The target was thymidylate kinase from Vibrio: MGDAGKLVVICGIDGSGKTTLEESIAKELKERGISVLQTKQPSDSYRKHPYVRSYLDSGSEKISMEALALLSAYDRMEHIETTIVPALANGTWVLCNRYVYSAIAYFSHRGVDKCFVKEINTNVIEPDFAFLTDIPAEKACQRVKARDGDTIKFEEKNVSFMEQVRQTLLDEFPQKFSVLDAQESKEELFRKAMETIENEL

The starting binder was a nanobody, numbered sequentially along its chain: EVQLVESGGRLVRTGGSLRLSCAASGSIFGINVVGWFRQAPGKEREVVALIFRGGGSTWHADFVKGRFTISRDNAKNTVYLQMNSLKPEDTAVYYCAAMRYRRIKWYWGQGTQVTVSS

Folding the sequences together gives this model.
């Protein structure tokens, strides 16, 4: 009866290697015969919202950042209830790209009170495993520019902003979870992540 | 600590209806989701329906869509599964389970047998 799935969260600023690590973990789990669902937060519904697009693409604030933070929190709860918990209940492992920690870090530097962001996200499911892929913002921004060129998001053009987000991620990421040095090779990040998962099984 | 006691399982005919009850005792504070699961002989356990804290948000598996409804009575601290249009393939032991988000572990009842005859 105790074959519930596990929630694995991967956080980090864009350019920190989250997606590469996620894909490597997903592939390994699938090779072991584990049912895996890969997902992300915020959902596509949030990301497509006209006011969200306006801000992310050009920094245009069509509504307050507090309102966007509330929308993000609602999206997270909906995602937990409609996607994460049903998958876990069915024995499926969930790999989630970003989680509440990203919301705390980003909205804190968009002018929203950090305690407010934490309070509206109090009722989230705790991950079984979480990894923060950490890299200096300057290096992350170089990677993003090389990959995406002129289509990078408004905030990703600002190294100072991204470094502030990085620091808040480091401060707020729960101590029981793993911070990985993304300046190491992708193979080393993968090895460390899988060692953590295997030790807790 | 929460304890869960299922009741209401019995023999019913195809096309019949049945309501299962899950009474929670002990501390229910902090329970985020309650679910009904089932396990037929020789099959793996499968999730049937989930109800989230507050009682307004529910999830139902596709194989029971439109036939089963999970609900909650907060005054009685009880979660129900209303089962309509029962089929022989619904024959299983039905389990109530509860989870706290901070623990990501299900607390299980002992189960109640539902048998649907032809």
């Amino acid at each position: 009866m105790g074959d519930a799935g596990k929630l694995v969260v991967i956080c980090g600023i864009d350019g920190s290697g989250k997606t590469t690590l996620e894909e490597s973990i997903a592939k390994e789990l699938k090779e072991r015969g584990i049912s895996v669902l890969q997902t992300k937060q915020p959902s596509d519904s949030y990301r497509k919202h006209p006011y969200v697009r306006s801000y992310l693409d050009s920094g245009s604030e069509k509504i307050s950042m507090e309102a966007l933070a509330l929308l993000s929190a609602y999206d997270r709860m909906e995602h937990i209830e409609t996607t994460i918990v049903p998958a876990l209940a069915n024995g499926t492992w969930v790999l989630c790209n970003r989680y509440v920690y990203s919301a705390i870090a980003y909205f804190s530097h968009r002018g929203v009170d950090k305690c407010f962001v934490k309070e509206i996200n109090t009722n989230v499911i705790e991950p079984d495993f979480a990894f923060l892929t950490d890299i200096p913002a300057e290096k992350a921004c170089q990677r993003v520019k090389a990959r995406d060129g002129d289509t990078i998001k408004f905030e990703e053009k600002n190294v100072s902003f991204m470094e502030q987000v990085r620091q808040t991620l480091l401060d707020e990421f729960p101590q029981k979870f793993s911070v990985l040095d993304a300046q190491e090779s992708k193979e080393e990040l993968f090895r460390k992540a899988m060692e953590t998962i295997e030790n807790e099984l | 600590e929460v304890q869960l006691v299922e009741s209401g399982g019995r023999l019913v005919r195809t096309g019949g209806s049945l309501r299962l009850s899950c009474a929670a005792s002990g501390s229910i504070f902090g329970i985020n989701v309650v679910g009904w699961f089932r396990q037929a002989p020789g099959k793996e356990r499968e999730v049937v329906a989930l109800i989230f804290r507050g009682g307004g948000s529910t999830w139902h598996a596709d194989f029971v869509k439109g036939r089963f409804t999970i609900s909650r009575d907060n005054a009685k601290n009880t979660v129900y599964l209303q089962m309509n249009s029962l089929k022989p393939e619904d024959t299983a032991v039905y389990y109530c389970a509860a989870m706290r988000y901070r623990r990501i572990k299900w607390y299980w009842g002992q189960g109640t047998q539902v048998t649907v005859s032809s």

All structures and effects on binding were computed estimates, and none was tested by experiment.

## Mutant 1: M99D

The first replacement was M to D at position 99, in the binder's CDR3, where methionine lay against target V85 and I125. Predicted affinity decreased, and the starting design remained the baseline. Aspartate found no lasting partner and the binder shifted, its Y101 losing target I80, V85 and N123 while its R102 picked up N123 and I125. A short, charged side chain probably suited this hydrophobic patch poorly.

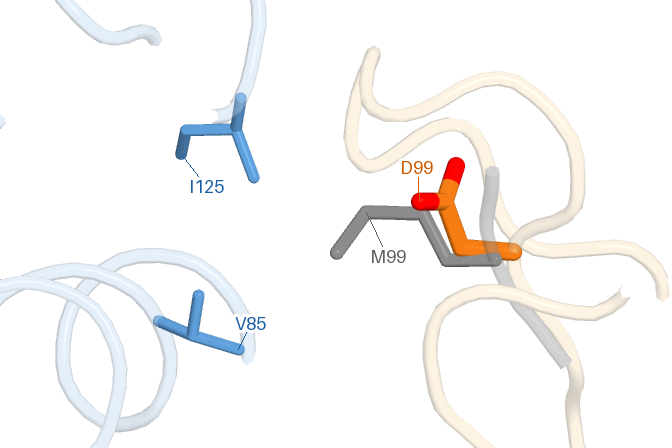
M to D at position 99 beside target V85 and I125, with the old side chain gray, the new one orange and target residues blue. Here and below, any dashes link polar atoms that lie close in one sampled model; a bond that most other predictions lack is treated as absent in the text.

## Mutant 2: F52Y, G54D, Y101L

This mutant combined F to Y at position 52 and G to D at position 54, in CDR2, with Y to L at position 101, in CDR3. F52 had touched target E81 and V85, and G54 nothing consistently. Y101 had contacted target I80, V85 and N123 through I125, with a backbone-to-backbone hydrogen bond to E126. The mutant ranked far lower and could not be placed reliably on the target. Losing the broad tyrosine ring may have contributed.

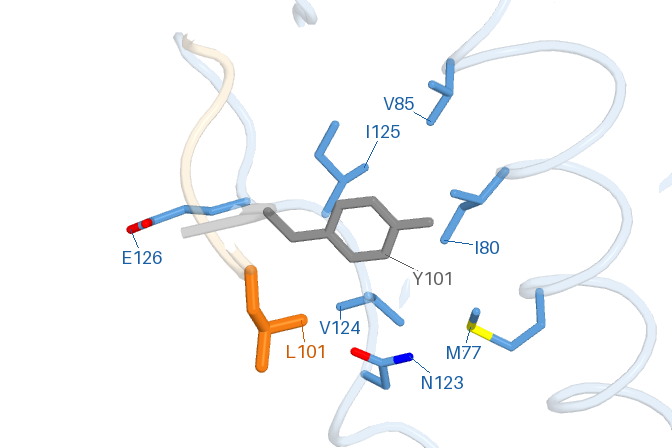
Y to L at position 101, overlaid on the baseline pose near target I80, V85 and N123 through E126.

## Mutant 3: L50Y, S57N, R102Y

CDR2 received L to Y at position 50 and S to N at position 57, and CDR3 received R to Y at position 102. L50 had rested on target V85 and P86, S57 had hydrogen-bonded to E81, and R102 had grazed E126. The combination was predicted to be severely damaging. No dependable binding geometry emerged, perhaps because tyrosine at position 50 crowded the target helix.

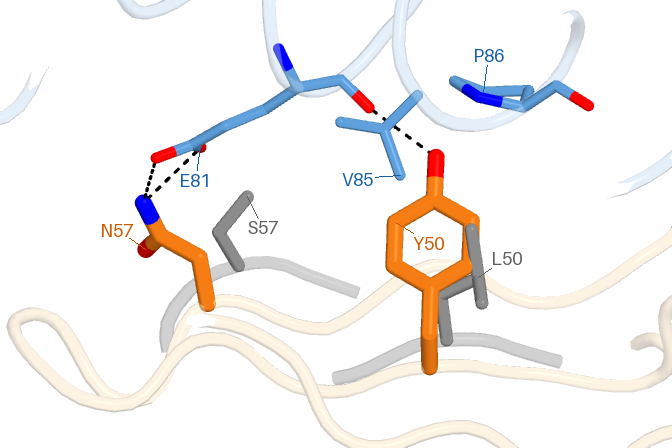
L to Y at position 50 and S to N at position 57, with target E81, V85 and P86.

## Mutant 4: N32S

In CDR1, N to S at position 32 replaced a residue hydrogen-bonded to target N123. The mutant was inferior by the score. Serine, probably too short to reach, made no stable contact. Binder I104 gained target L7 and L88, but binder M99 lost I125, and Y101 lost I80 and V85, suggesting that the hydrogen bond had helped seat CDR3.

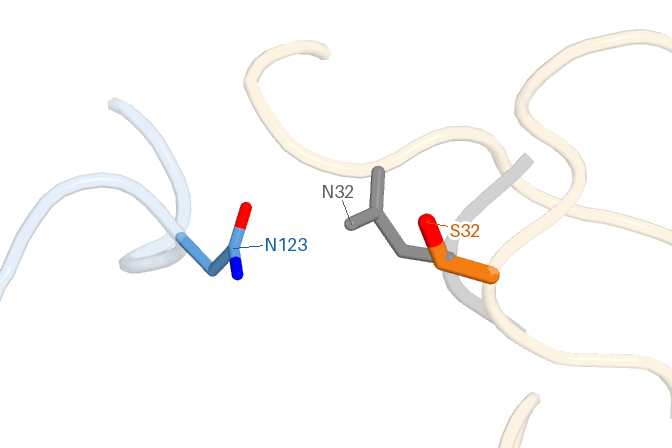
N to S at position 32, with target N123.

## Mutant 5: N32D, Y101A, W106R

Here N to D at position 32 accompanied Y to A at position 101 and W to R at position 106. N32 had bonded to target N123, Y101 had bridged the target's helix and loop, and W106, in CDR3, had covered A89. Predicted affinity fell sharply, and the complex was poorly defined. Removing two aromatic rings while adding charges plausibly cost too much nonpolar contact.

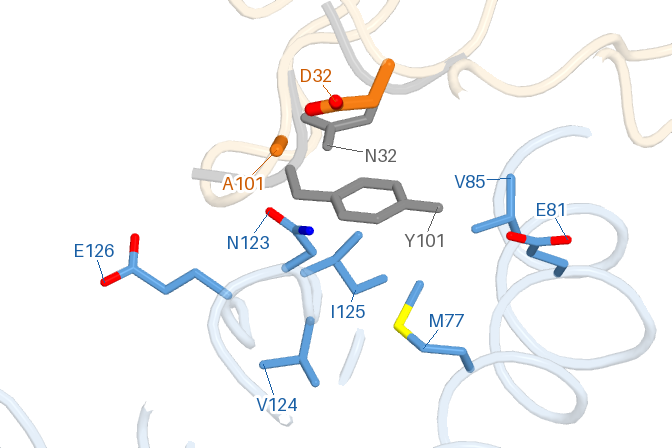
Y to A at position 101 and N to D at position 32, near target V85 and N123 through E126.

## Mutant 6: L50F, S57K, W106S

The replacements were L to F at position 50, S to K at position 57 and W to S at position 106. On the target, leucine had met V85 and P86, serine E81, and tryptophan A89. This mutant was far inferior by the score. Lysine could in principle pair with E81, but without a credible model of the complex, the individual effects stayed unclear.

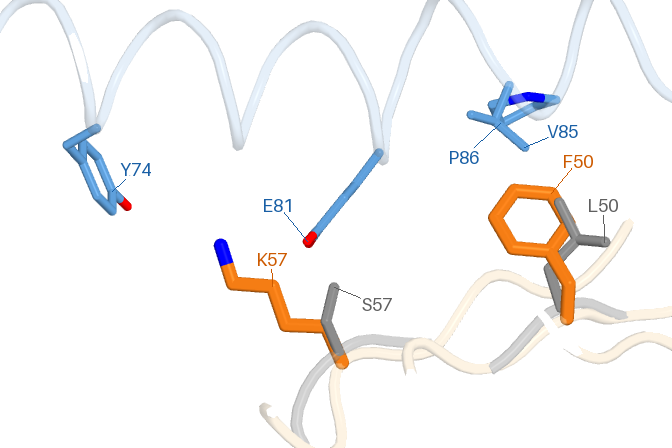
L to F at position 50 and S to K at position 57, overlaid on the baseline pose near target Y74, E81, V85 and P86.

## Mutant 7: R53L

R to L at position 53 altered a CDR2 residue with no persistent target contact. Predicted affinity increased, and this mutant became the baseline. Leucine also stayed clear of the target, and binder Y101 lost its contact with target V85, so the contacts did not explain the gain. An indirect effect on loop shape or charge was possible.

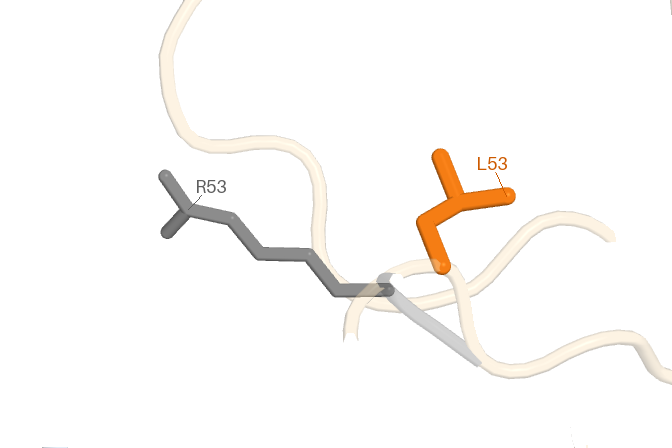
R to L at position 53, with no target residue near enough to draw.

## Mutant 8: F52P

F to P at position 52 exchanged the ring lying against target E81 and V85. The replacement was predicted to be highly damaging, and the binder's placement became uncertain. Proline lacks both phenylalanine's reach and a backbone amide hydrogen, so it may have uncovered the helix and distorted CDR2 at once.

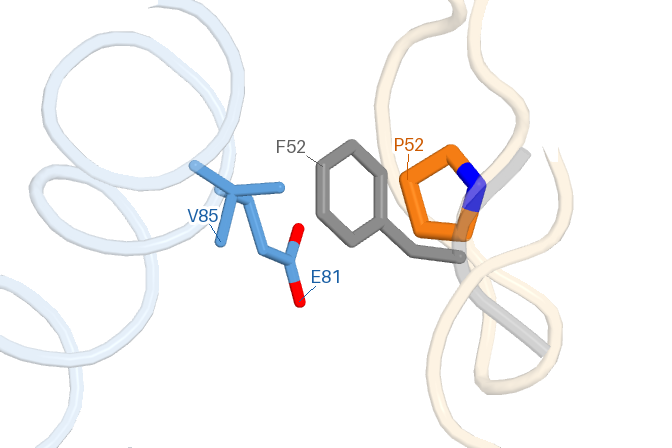
F to P at position 52, with target E81 and V85.

## Mutant 9: R103K, I104P, W106F

CDR3 received R to K at position 103, I to P at position 104 and W to F at position 106. R103 had lacked a regular partner, I104 had touched target I125, and W106 had touched A89. The mutant ranked higher and became the baseline, carrying L53 with it. K103 brushed target E126, P104 met I125 and E126, and F106 reached A4 as well as A89. Proline may have stiffened the loop while the smaller ring fitted more closely, but no replacement was tested alone.

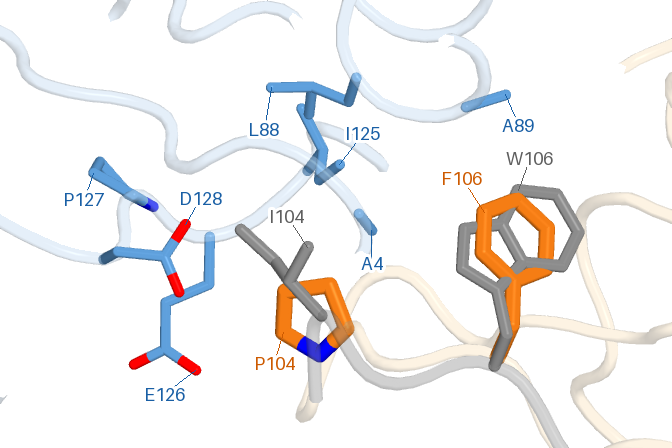
I to P at position 104 and W to F at position 106, near target A4, A89, I125 and E126.

## Mutant 10: L50W, F52T, S57N

Within CDR2, L to W at position 50 joined F to T at position 52 and S to N at position 57. L50 had touched target V85, P86 and A89, F52 had touched E81 and V85, and S57 had bonded to E81. Predicted affinity decreased steeply, with no well-defined complex. Moving bulk from position 52 to 50 probably spoiled the fit to the helix.

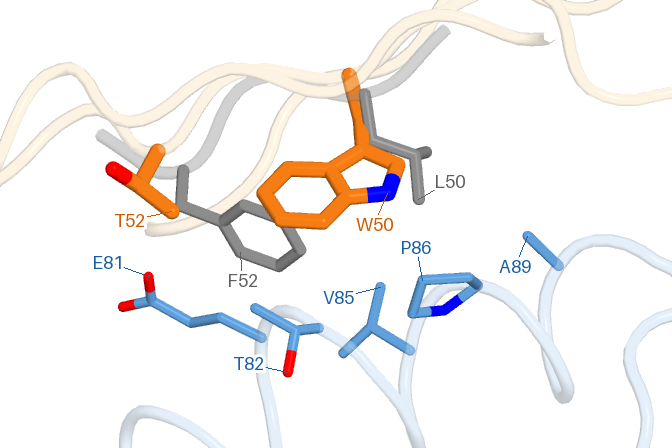
L to W at position 50 and F to T at position 52, near target E81, V85, P86 and A89.

## Mutant 11: F52M, S57H, M99F

This mutant carried F to M at position 52, S to H at position 57 and M to F at position 99. Between them, the old residues had engaged target E81, V85 and I125. It ranked lower than the baseline. M52 kept E81 and V85, while H57 touched E78, E81 and T82 and moved the hydrogen bond to E78. F99 held only I125, which binder P104 lost, and binder Y101 regained V85. The wider contact along the helix apparently did not make up for what was disturbed.

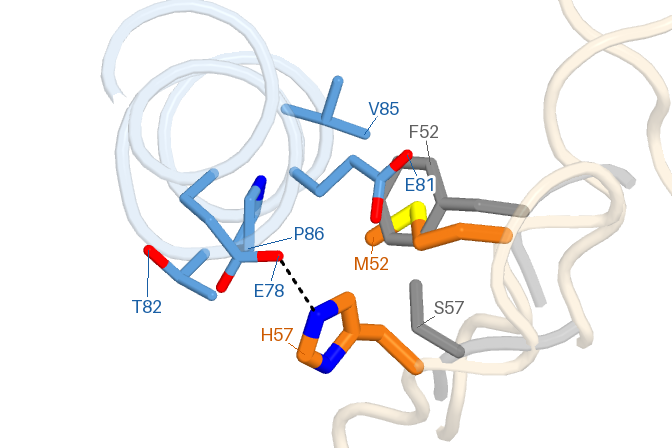
S to H at position 57 and F to M at position 52, near target E78, E81, T82 and V85.

## Mutant 12: Y101V

Y to V at position 101 changed the residue lying along target N123, V124 and I125 and bonding to the E126 backbone. By the score, the mutant was greatly inferior. Valine only skimmed those residues, and the hydrogen bond disappeared. Binder L50 also lost target A89, and binder M99 and P104 lost I125. The tyrosine side chain therefore seemed to position both its own backbone and other parts of the interface.

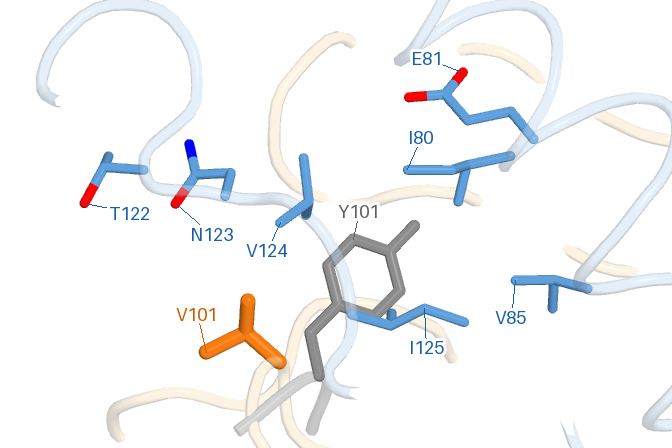
Y to V at position 101, near target V85, N123, V124 and I125.

## Mutant 13: R102K

R to K at position 102 modified a CDR3 residue in glancing contact with target E126. The replacement was predicted to be tolerated, ranking about level, and the baseline kept arginine. Lysine lightly touched target T122 and E126. Conserving the charge at a peripheral site probably changed little.

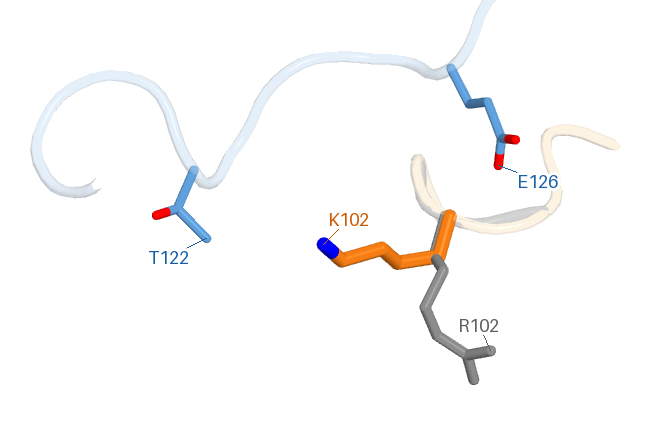
R to K at position 102, with target T122 and E126.

## Mutant 14: V33D, L50W, F52Q

V to D at position 33, in CDR1, came with L to W at position 50 and F to Q at position 52. All three old residues had contacted target V85. The mutant ranked far below the baseline and gave no trustworthy bound arrangement. Polar groups around a nonpolar valine, a bulky tryptophan, or both could have been responsible.

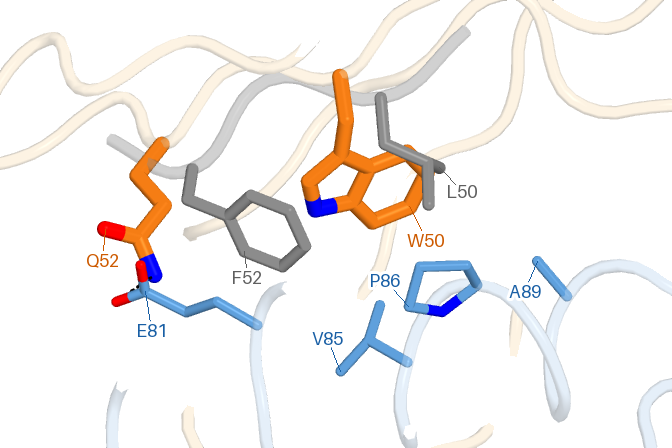
L to W at position 50 and F to Q at position 52, with target E81, V85, P86 and A89.

## Mutant 15: L50R

L to R at position 50 changed only the leucine seated on target V85, P86 and A89. Predicted affinity decreased greatly, and the binding mode was unresolved. Arginine was probably too long and too polar for a patch that offered its charge no partner.

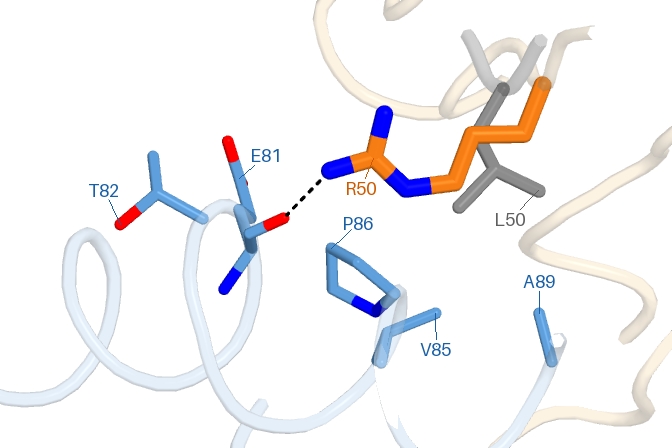
L to R at position 50, near target E81, V85, P86 and A89.

## Mutant 16: L50V

L to V at position 50 put a smaller hydrophobic residue where leucine had met target V85, P86 and A89. This was predicted to be strongly damaging, and no convincing complex formed in the model. Hydrophobicity alone seemed insufficient, since valine is shorter and branches closer to the backbone.

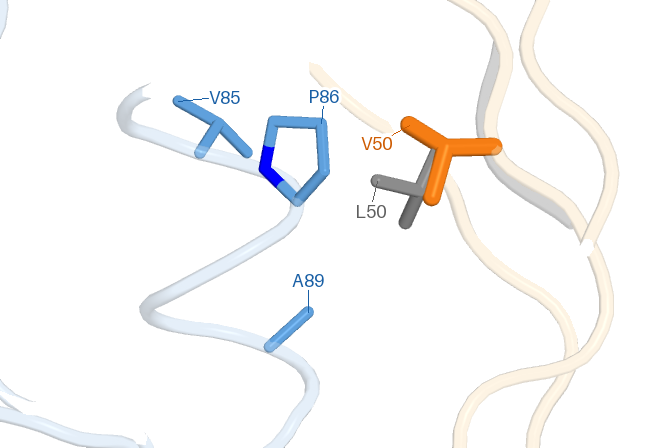
L to V at position 50, overlaid on the baseline pose with target V85, P86 and A89.

## Mutant 17: F52P, Y101V, P104A

F to P at position 52 was combined with Y to V at position 101 and P to A at position 104. F52 had contacted target E81 and V85, Y101 the stretch from N123 to E126, and P104 both I125 and E126. The mutant ranked much lower, with its orientation left in doubt. The first two replacements had each been very costly alone, so alanine's effect could not be judged.

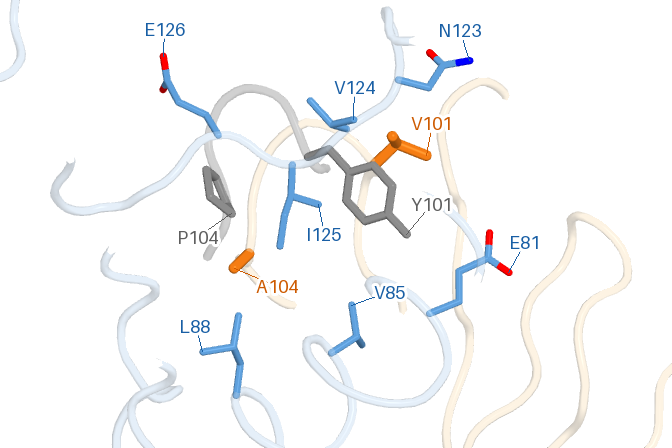
Y to V at position 101 and P to A at position 104, near target V85 and N123 through E126.

## Mutant 18: V33M, L50Q, Y101W

The replacements were V to M at position 33, L to Q at position 50 and Y to W at position 101. V33 and L50 had shared target V85, while Y101 had lined the loop from N123 to E126. Predicted affinity dropped far below the baseline, and no new contacts could be assigned reliably. Losing L50 was a plausible cause, though the two larger side chains may also have crowded the site.

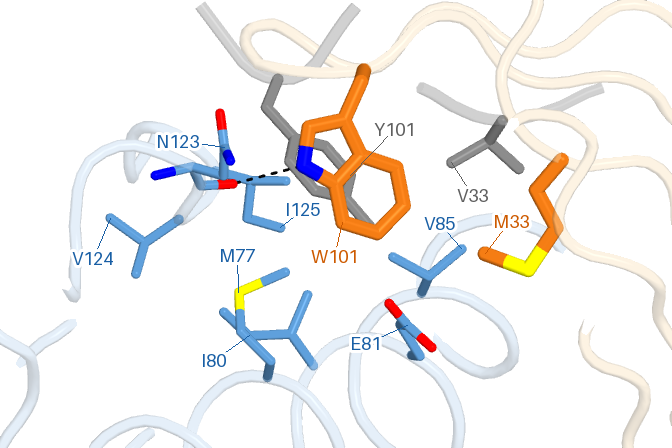
Y to W at position 101 and V to M at position 33, near target I80, V85 and N123 through I125.

## What the predictions favored

The best design was mutant 9, which carried L53, K103, P104 and F106 and ranked far higher than the start: EVQLVESGGRLVRTGGSLRLSCAASGSIFGINVVGWFRQAPGKEREVVALIFLGGGSTWHADFVKGRFTISRDNAKNTVYLQMNSLKPEDTAVYYCAAMRYRKPKFYWGQGTQVTVSS

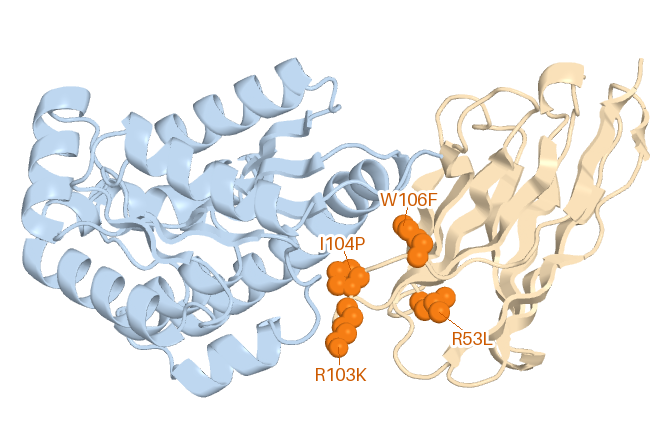
The whole final complex, with the target pale blue, the binder pale orange and side chains that differ from the start as orange spheres.

In this confidently modeled complex, the binder gripped a target helix and a neighboring loop. On the helix, the predictions favored nonpolar cover of V85, P86 and A89 by binder V33, L50, F52, M99 and F106, supported by framework F37, V47 and W59 and a hydrogen bond from S57 to target E81. Every mutant lacking leucine at position 50 ranked far lower.

Along the target loop from N123 to E126, they favored tyrosine at binder position 101 with its backbone hydrogen bond, and methionine at 99 against I125. Asparagine was preferred to serine at 32, although its bond to N123 was not among the final contacts. Leucine at 53 and the combination of K103, P104 and F106 were predicted to be advantageous, while position 102 accepted either arginine or lysine.

The predictions argued against resizing binder L50, placing charge at 50 or 99, putting proline at 52 or shrinking Y101.